Designing a nanobody against the toxin CcdB

The starting design is a nanobody modelled with its CDR loops gathered around an exposed loop of CcdB, a bacterial toxin that poisons DNA gyrase. All structures here are predictions, and every verdict on binding is computed from them rather than measured.

Target sequence: MQFTVYEYRRESAYTMFVDVQSDIVETPERRMVIPLVEARHFSAKVSPALFPVIQVSGIDYRLLTTELASVNSRFFGEVLGDASPDAEAIKNALNLMFWGV

Starting nanobody: QVQLVESGGGLVQAGGSLRLSCAASGRTSSIGLMGWFRQAPGKEREFVAVVRIIGGSTDYAHSVKGRFTISRDNAKNTVYLQMNSLKPEDTAVYYCAVELPGLSFSGDYYWGQGTQVTVSS

Here is the predicted structure of the unmutated complex.
């Protein structure tokens, strides 16, 4: 579901991601996601517009927008939170990445 | 490209210890995760232990937690698996695995050739 944060159910460098695909767009077996990593692991010099901070359950995460990927639905784990309060920041990051605006 | 060289396998009695090593060379700056999987005869390959390059966090399979320790030498791009209190059910081929960030969501790893660990009772 769009703007829902899920556990990545695989042993990976990334442990969680946000679903960014529109709920109207149906794709069998895969959805488009962006990984989240705790913001404390990043320097203050990362671009805040391209890599916005998303809060999940009181913890700050950096949205790694350039790591956008298709993920098989079998790897979607537990729901860890709701990123819909940050939807405008996520949309702006995607617009910046694809269109420069 | 990444090349993986595994070592340290062998035959050991139950209760004994072994230390596995995996050295990565080539395009190692893109590695996001290093770890170990194992495959016993007639079984599917299973997760054993991983270490994440960002943050340094580790995860272990439940069956090895408390007995196995994964560690990494950042300067040498080498991962180690210290295996203590070995049991016959730990007998398997142990595979080094690395994950590249661009392939994190593809569901695949680069694999080593594997090293045999045999634990006799």
């Amino acid at each position: 579901m769009q703007f829902t944060v899920y556990e990545y159910r695989r042993e990976s460098a990334y442990t969680m991601f946000v679903d960014v695909q529109s709920d109207i767009v149906e794709t069998p077996e895969r959805r488009m996601v962006i990984p989240l990593v705790e913001a404390r692991h990043f320097s203050a010099k990362v671009s805040p517009a391209l890599f916005p901070v998303i809060q999940v359950s009181g913890i700050d995460y950096r949205l790694l927008t350039t790591e956008l990927a298709s993920v098989n639905s079998r790897f979607f784990g537990e729901v860890l939170g709701d990123a819909s309060p940050d939807a405008e920041a996520i949309k702006n990051a995607l617009n910046l990445m694809f269109w420069g605006v | 490209q990444v090349q993986l060289v595994e070592s340290g396998g062998g035959l050991v009695q139950a209760g004994g210890s072994l230390r596995l090593s995996c050295a990565a060379s080539g395009r190692t700056s893109s590695i996001g995760l290093m770890g170990w999987f194992r495959q016993a005869p007639g079984k599917e390959r299973e997760f054993v232990a991983v270490v994440r390059i960002i943050g340094g966090s580790t995860d272990y399979a439940h069956s090895v937690k408390g007995r196995f320790t994964i560690s990494r030498d950042n300067a040498k791009n080498t991962v180690y698996l210290q295996m203590n209190s070995l049991k016959p059910e730990d007998t398997a081929v142990y595979y080094c695995a690395v994950e590249l960030p661009g392939l994190s969501f593809s569901g695949d790893y680069y694999w080593g050739q594997g090293t045999q660990v045999t634990v006799s009772s």

Numbering runs sequentially along each chain, not by an antibody scheme. The binder's Leu33, Phe47, Arg52, Asp59, Glu99, Asp108 and Tyr109 surround the target loop around Glu11 and Ser12. Binder Ser104 meets target Tyr8, Arg10 and Tyr14, binder Phe105 sits in a neighbouring hydrophobic patch, and binder Ile54 reaches the target's helical His41. Each variant carries substitutions in the nanobody and is compared with the parent, the best design so far.

1. Q: What do L33A and G107Y do to affinity for the target? A: They are predicted to lower it sharply. In the parent, CDR1 Leu33 rests against target Ser12 and Ala13, while CDR3 Gly107 grazes target Arg10. The variant cannot be placed reliably. Alanine may leave a gap, or tyrosine may crowd the loop.

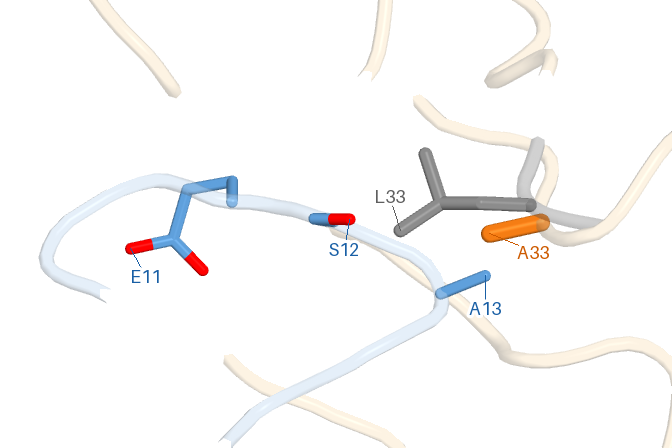
L33A, overlaid on the parent's pose near target Glu11, Ser12 and Ala13, with the old side chain gray, the new one orange and target residues blue. The close-ups each come from a single predicted structure, whose polar contacts are dashed; the text goes by what most predictions agree on, which may be fewer bonds.

2. Q: What happens to binding when the binder carries R52F? A: Predicted binding deteriorates greatly. CDR2 Arg52 forms a salt bridge with target Glu11, hydrogen-bonds to the target's Ser12 backbone and lies against its Ala13 and Thr15. Phenylalanine can make neither polar interaction, which may explain why no dependable pose emerges.

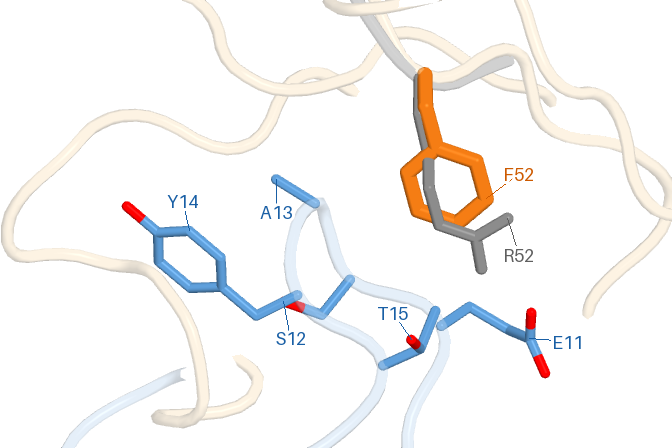
R52F, overlaid on the parent's pose beside target Glu11 through Thr15.

3. Q: Do D59Y and P101I favour or disfavour binding? A: They strongly disfavour it in the model, and the pose becomes uncertain. Replacing CDR2 Asp59 removes a negative charge near target Glu11, while CDR3 Pro101 only brushes target Glu67. These contacts do not explain the loss.

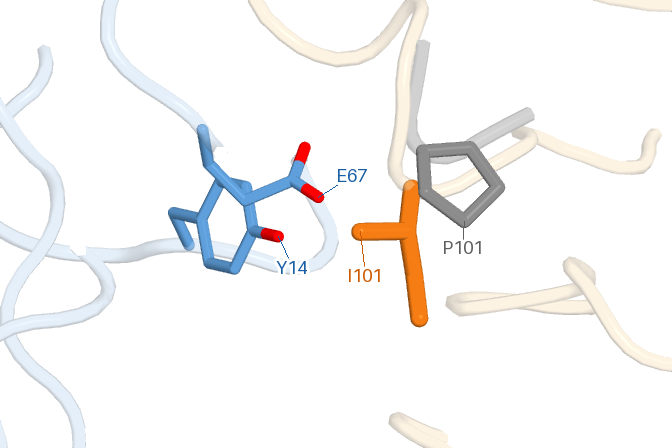
P101I near target Tyr14 and Glu67.

4. Q: Do G32T and R52I leave the target bound more firmly than the parent does? A: No, far less firmly by prediction, with no trustworthy pose. CDR1 Gly32 has only a glancing contact with target Ala13. Isoleucine, like phenylalanine, lacks Arg52's reach and polar tip, though the threonine could also contribute.

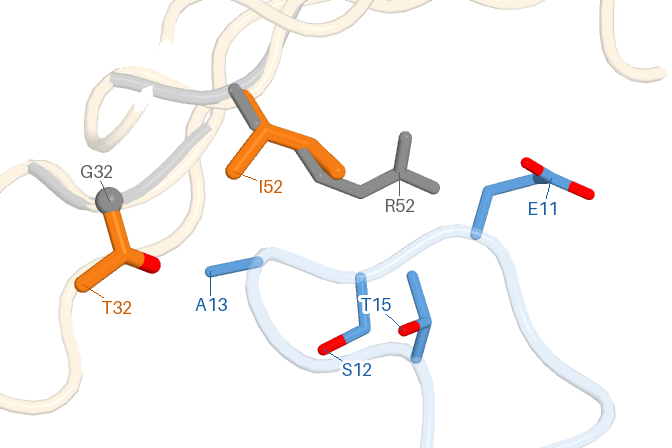
R52I and G32T, overlaid on the parent's pose near target Glu11, Ser12, Ala13 and Thr15.

5. Q: Is binding lost with I54E and G107D? A: Yes, predicted binding declines. CDR2 Ile54 leans on target His41, and binder Gly107 skims target Arg10. Acids might seem to suit those neighbours, yet the model finds no settled arrangement. Losing hydrophobic contact or glycine's flexibility could be responsible.

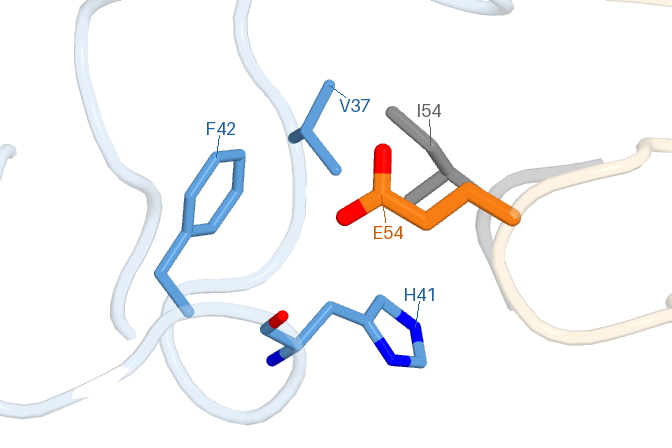
I54E, overlaid on the parent's pose near target Val37, His41 and Phe42.

6. Q: True or false: D59E strengthens binding. A: False; predicted binding is essentially unchanged, so the parent stays. Glutamate keeps a negative charge close to target Glu11. The binder also loses Arg52's salt bridge to that residue and Ser104's backbone hydrogen bond to target Arg10, suggesting neither is indispensable by itself.

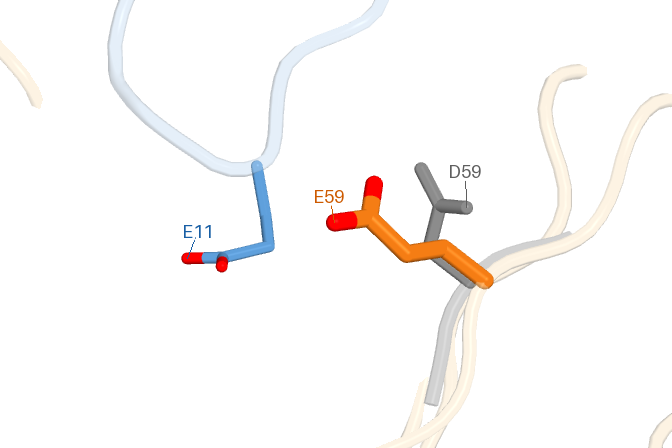
D59E beside target Glu11.

7. Q: What does Y109Q do to affinity? A: Computed affinity drops steeply. CDR3 Tyr109 lies along target Arg10 and hydrogen-bonds to the backbone of target Glu11. Glutamine can form hydrogen bonds too, but it is shorter and more flexible, perhaps too much so, and the binder's position is left unresolved.

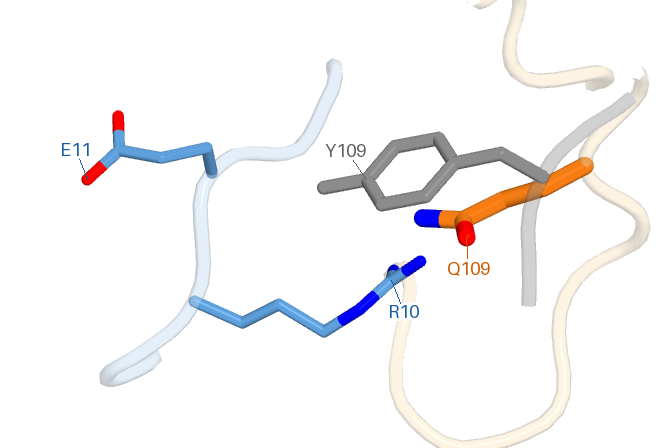
Y109Q, overlaid on the parent's pose beside target Arg10 and Glu11.

8. Q: What happens to binding with G55N and S104L? A: It probably stays level, the model says, and neither substitution is kept. CDR2 Asn55 settles against target His41, which glycine scarcely reached, while binder Ile54 lets go of it. CDR3 Leu104 still touches target Tyr14 but lacks serine's backbone hydrogen bonds to target Tyr8 and Arg10. The binder's Glu99 salt bridge and Tyr109 packing with that arginine also disappear. Gains and losses may cancel.

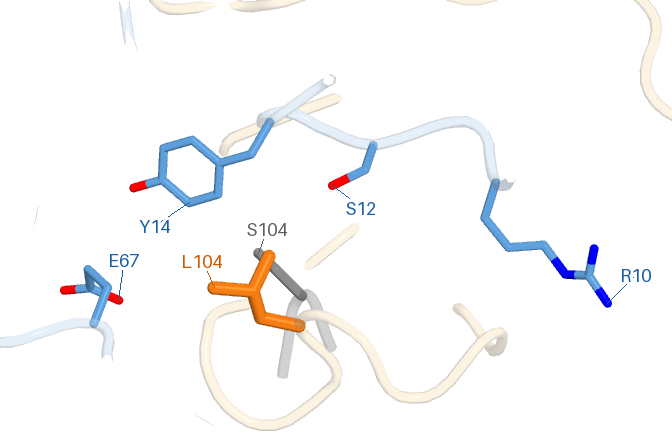
S104L among target Arg10, Ser12, Tyr14 and Glu67.

9. Q: Do R52K and F105Y favour or disfavour binding? A: They are predicted to disfavour it heavily, leaving no credible pose. Lysine keeps Arg52's charge but not its broad hydrogen-bonding tip. CDR3 Phe105 nestles among target Tyr8, Tyr14, Val33, Pro35, Ala69 and Val71, where a hydroxyl may be costly to bury. Either change could be at fault.

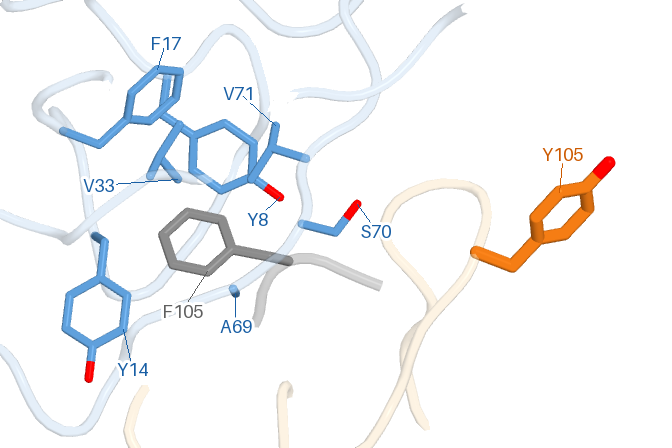
F105Y, overlaid on the parent's pose among target Tyr8, Tyr14, Phe17, Val33, Ala69 and Val71.

10. Q: Does Y109P leave the target bound more firmly? A: No, much less firmly in the prediction, and the placement is doubtful. Proline cannot reproduce tyrosine's hydrogen bond to the target's Glu11 backbone, and it may also bend CDR3.

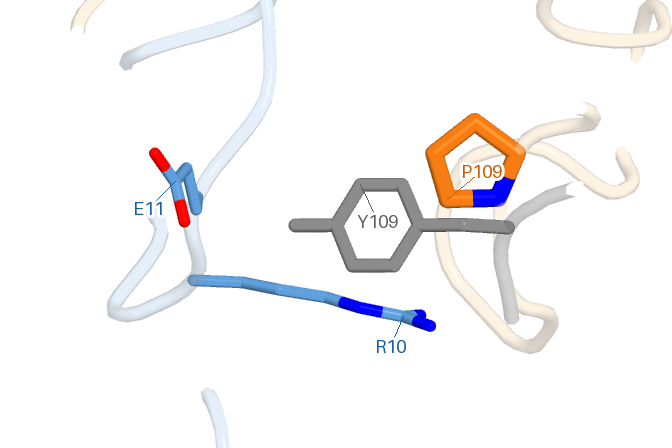
Y109P near target Arg10 and Glu11.

11. Q: Is binding lost with Y109L? A: Yes, modelled binding falls a long way, without a reliable pose. Leucine offers bulk that could lie against target Arg10, but no ring or hydroxyl. Hydrophobicity alone appears insufficient here.

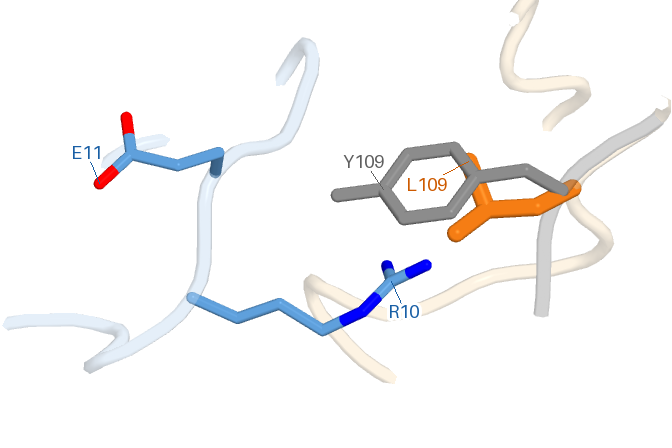
Y109L, overlaid on the parent's pose next to target Arg10 and Glu11.

12. Q: True or false: E99D and Y109R strengthen binding. A: False; predicted binding gets weaker, and the pose is uncertain. CDR3 Glu99 forms a salt bridge with target Arg10 and hydrogen-bonds to target Ser12 and the Ala13 backbone. Aspartate may fall short of these partners, while arginine in place of Tyr109 would bring positive charge near target Arg10.

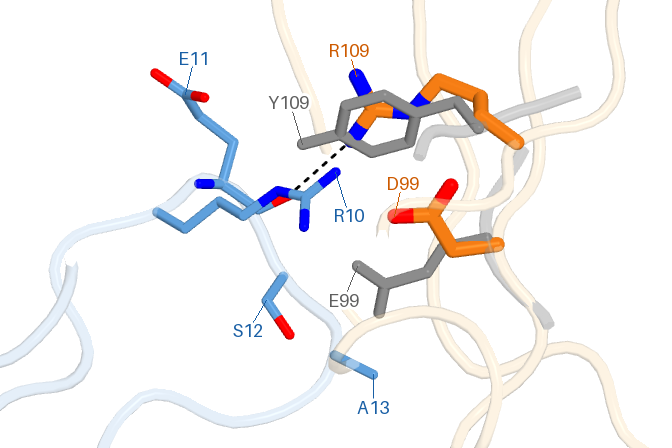
E99D and Y109R along target Arg10, Glu11, Ser12 and Ala13.

13. Q: What do G32R and F105Y do to affinity? A: They lower predicted affinity drastically, and no convincing complex forms. Arginine adds bulk where glycine just reached target Ala13. Both variants with Tyr105 have fared poorly, hinting that the hydrophobic patch dislikes its hydroxyl, but neither isolates it.

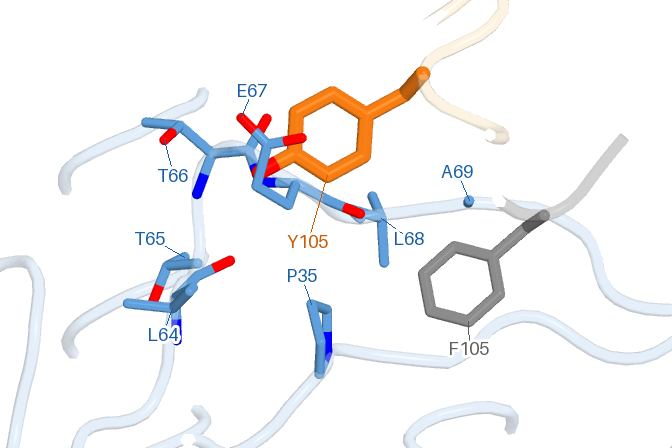
F105Y, overlaid on the parent's pose near target Pro35 and Leu64 through Ala69.

14. Q: What happens to binding with Y109G? A: It is expected to deteriorate severely, with no clear pose. Glycine removes the whole side chain that met target Arg10 and Glu11. With glutamine, proline and leucine also faring badly, tyrosine's combination of rigid ring and hydroxyl seems to matter.

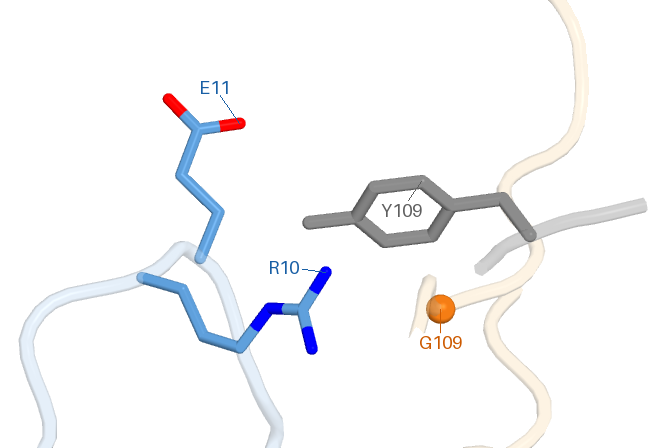
Y109G beside target Arg10 and Glu11.

15. Q: Does S104A favour or disfavour binding? A: It favours predicted binding, and this variant becomes the parent. Alanine keeps the backbone hydrogen bond to target Tyr8 and the contact with target Tyr14, but drops the backbone bond to target Arg10. No new contact at this position explains the gain; a small nonpolar group may simply sit more comfortably against the tyrosine ring.

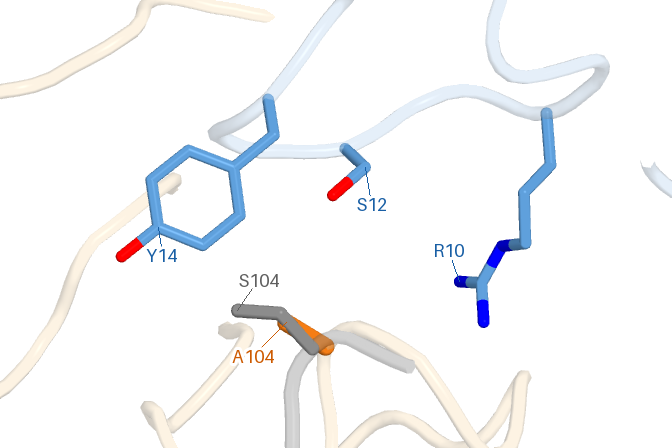
S104A near target Arg10, Ser12 and Tyr14.

16. Q: Do F105M and Y109E leave the target bound more firmly? A: No, far less firmly as modelled, and the pose cannot be trusted. Methionine replaces the flat ring in the target's hydrophobic patch. Glutamate replaces a tyrosine that, in this parent, hydrogen-bonds to target Arg10 as well as the Glu11 backbone. Since losing Tyr109 is costly by itself, methionine's effect remains unknown.

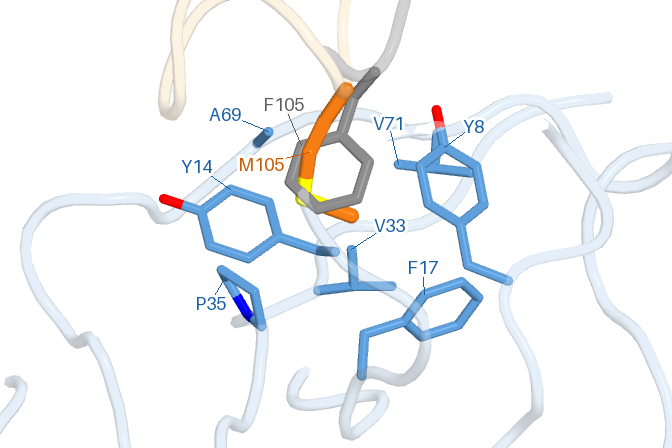
F105M among target Tyr8, Tyr14, Phe17, Val33, Pro35, Ala69 and Val71.

17. Q: Is binding lost with L33P and G55S? A: Yes, predicted binding declines steeply, with no firm placement. Proline may distort CDR1 where leucine meets target Ser12 and Ala13. Serine replaces a glycine that hardly reaches target His41, and its share of the loss cannot be separated.

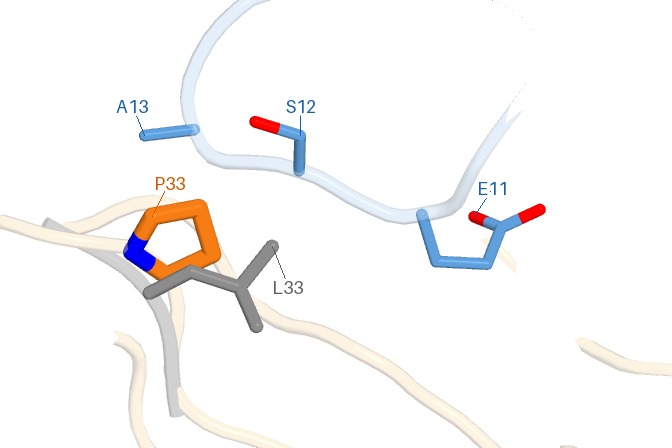
L33P, overlaid on the parent's pose beside target Glu11, Ser12 and Ala13.

18. Q: True or false: P101L and D108Y strengthen binding. A: True, predicted binding improves greatly, and both pass into the new parent. Proline only brushed target Glu67, whereas Leu101 rests against target Tyr14. CDR3 Asp108 by now merely grazed target Arg10, and Tyr108 makes no lasting target contact. Binder Phe105 gains target Phe17, while binder Tyr109 loses its hydrogen bond to target Arg10. Better hydrophobic packing is a plausible reason, but neither substitution is tested alone. The earlier, similar P101I came with D59Y, so it offers no clean comparison.

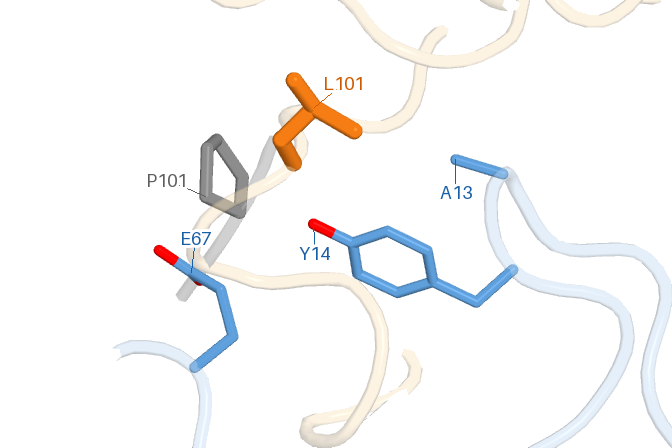
P101L near target Ala13, Tyr14 and Glu67.

19. Q: What do E99M and Y109Q do to affinity? A: They reduce computed affinity greatly, and the binder shifts. Met99 touches target Ser12 and Ala13 without glutamate's hydrogen bonds, and Gln109 loses tyrosine's hold on the target's Glu11 backbone. The binder's Arg52 salt bridge and Ala104 backbone bond to target Tyr8 vanish, and its Asp59 moves away from target Glu11. The polar network seems to keep the binder aligned.

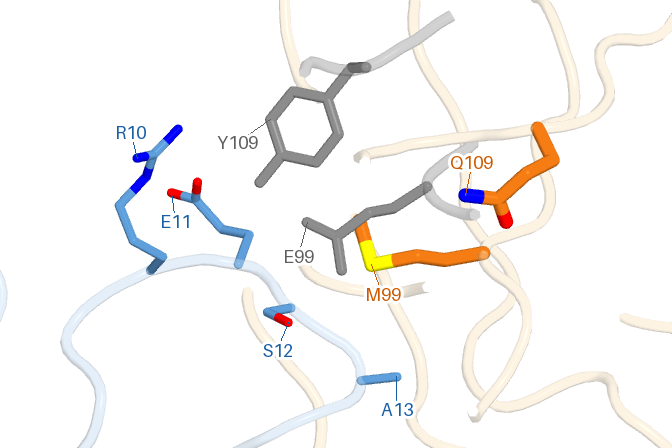
E99M and Y109Q along target Arg10, Glu11, Ser12 and Ala13.

The best design overall is variant 18, carrying P101L, S104A and D108Y. It is predicted to bind far better than the start, although its modelled interface is only moderately confident.

Final nanobody: QVQLVESGGGLVQAGGSLRLSCAASGRTSSIGLMGWFRQAPGKEREFVAVVRIIGGSTDYAHSVKGRFTISRDNAKNTVYLQMNSLKPEDTAVYYCAVELLGLAFSGYYYWGQGTQVTVSS

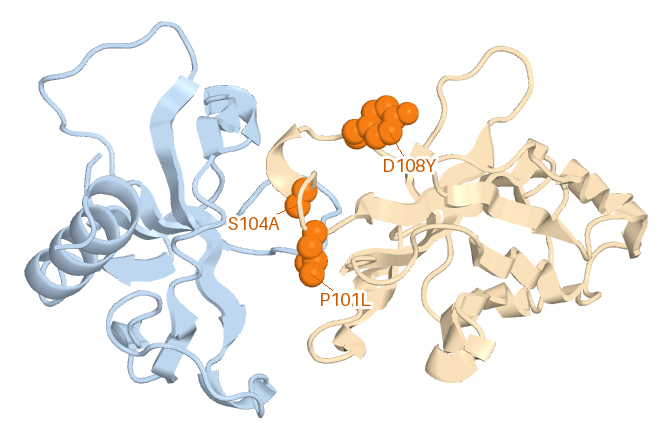
The final complex, with the target pale blue, the binder pale orange and side chains that differ from the start as orange spheres.

The predictions favour a binder that grips the target's Glu11 to Ala13 loop with well-placed polar groups. Arginine at binder position 52 and tyrosine at 109 have the firmest support, since every replacement tested alone fares much worse. Glutamate at 99 supplies further hydrogen bonds and leucine at 33 adds packing, though both are changed only alongside other substitutions.

Around target Tyr14, the predictions favour nonpolar side chains: a small alanine at binder position 104, phenylalanine at 105 in the hydrophobic patch, and leucine at 101, which is supported only together with Tyr108. They argue against replacing Arg52 or Tyr109 and, more tentatively, against shortening Glu99 or making it nonpolar, adding a hydroxyl to Phe105, or enlarging Gly32 or Gly107.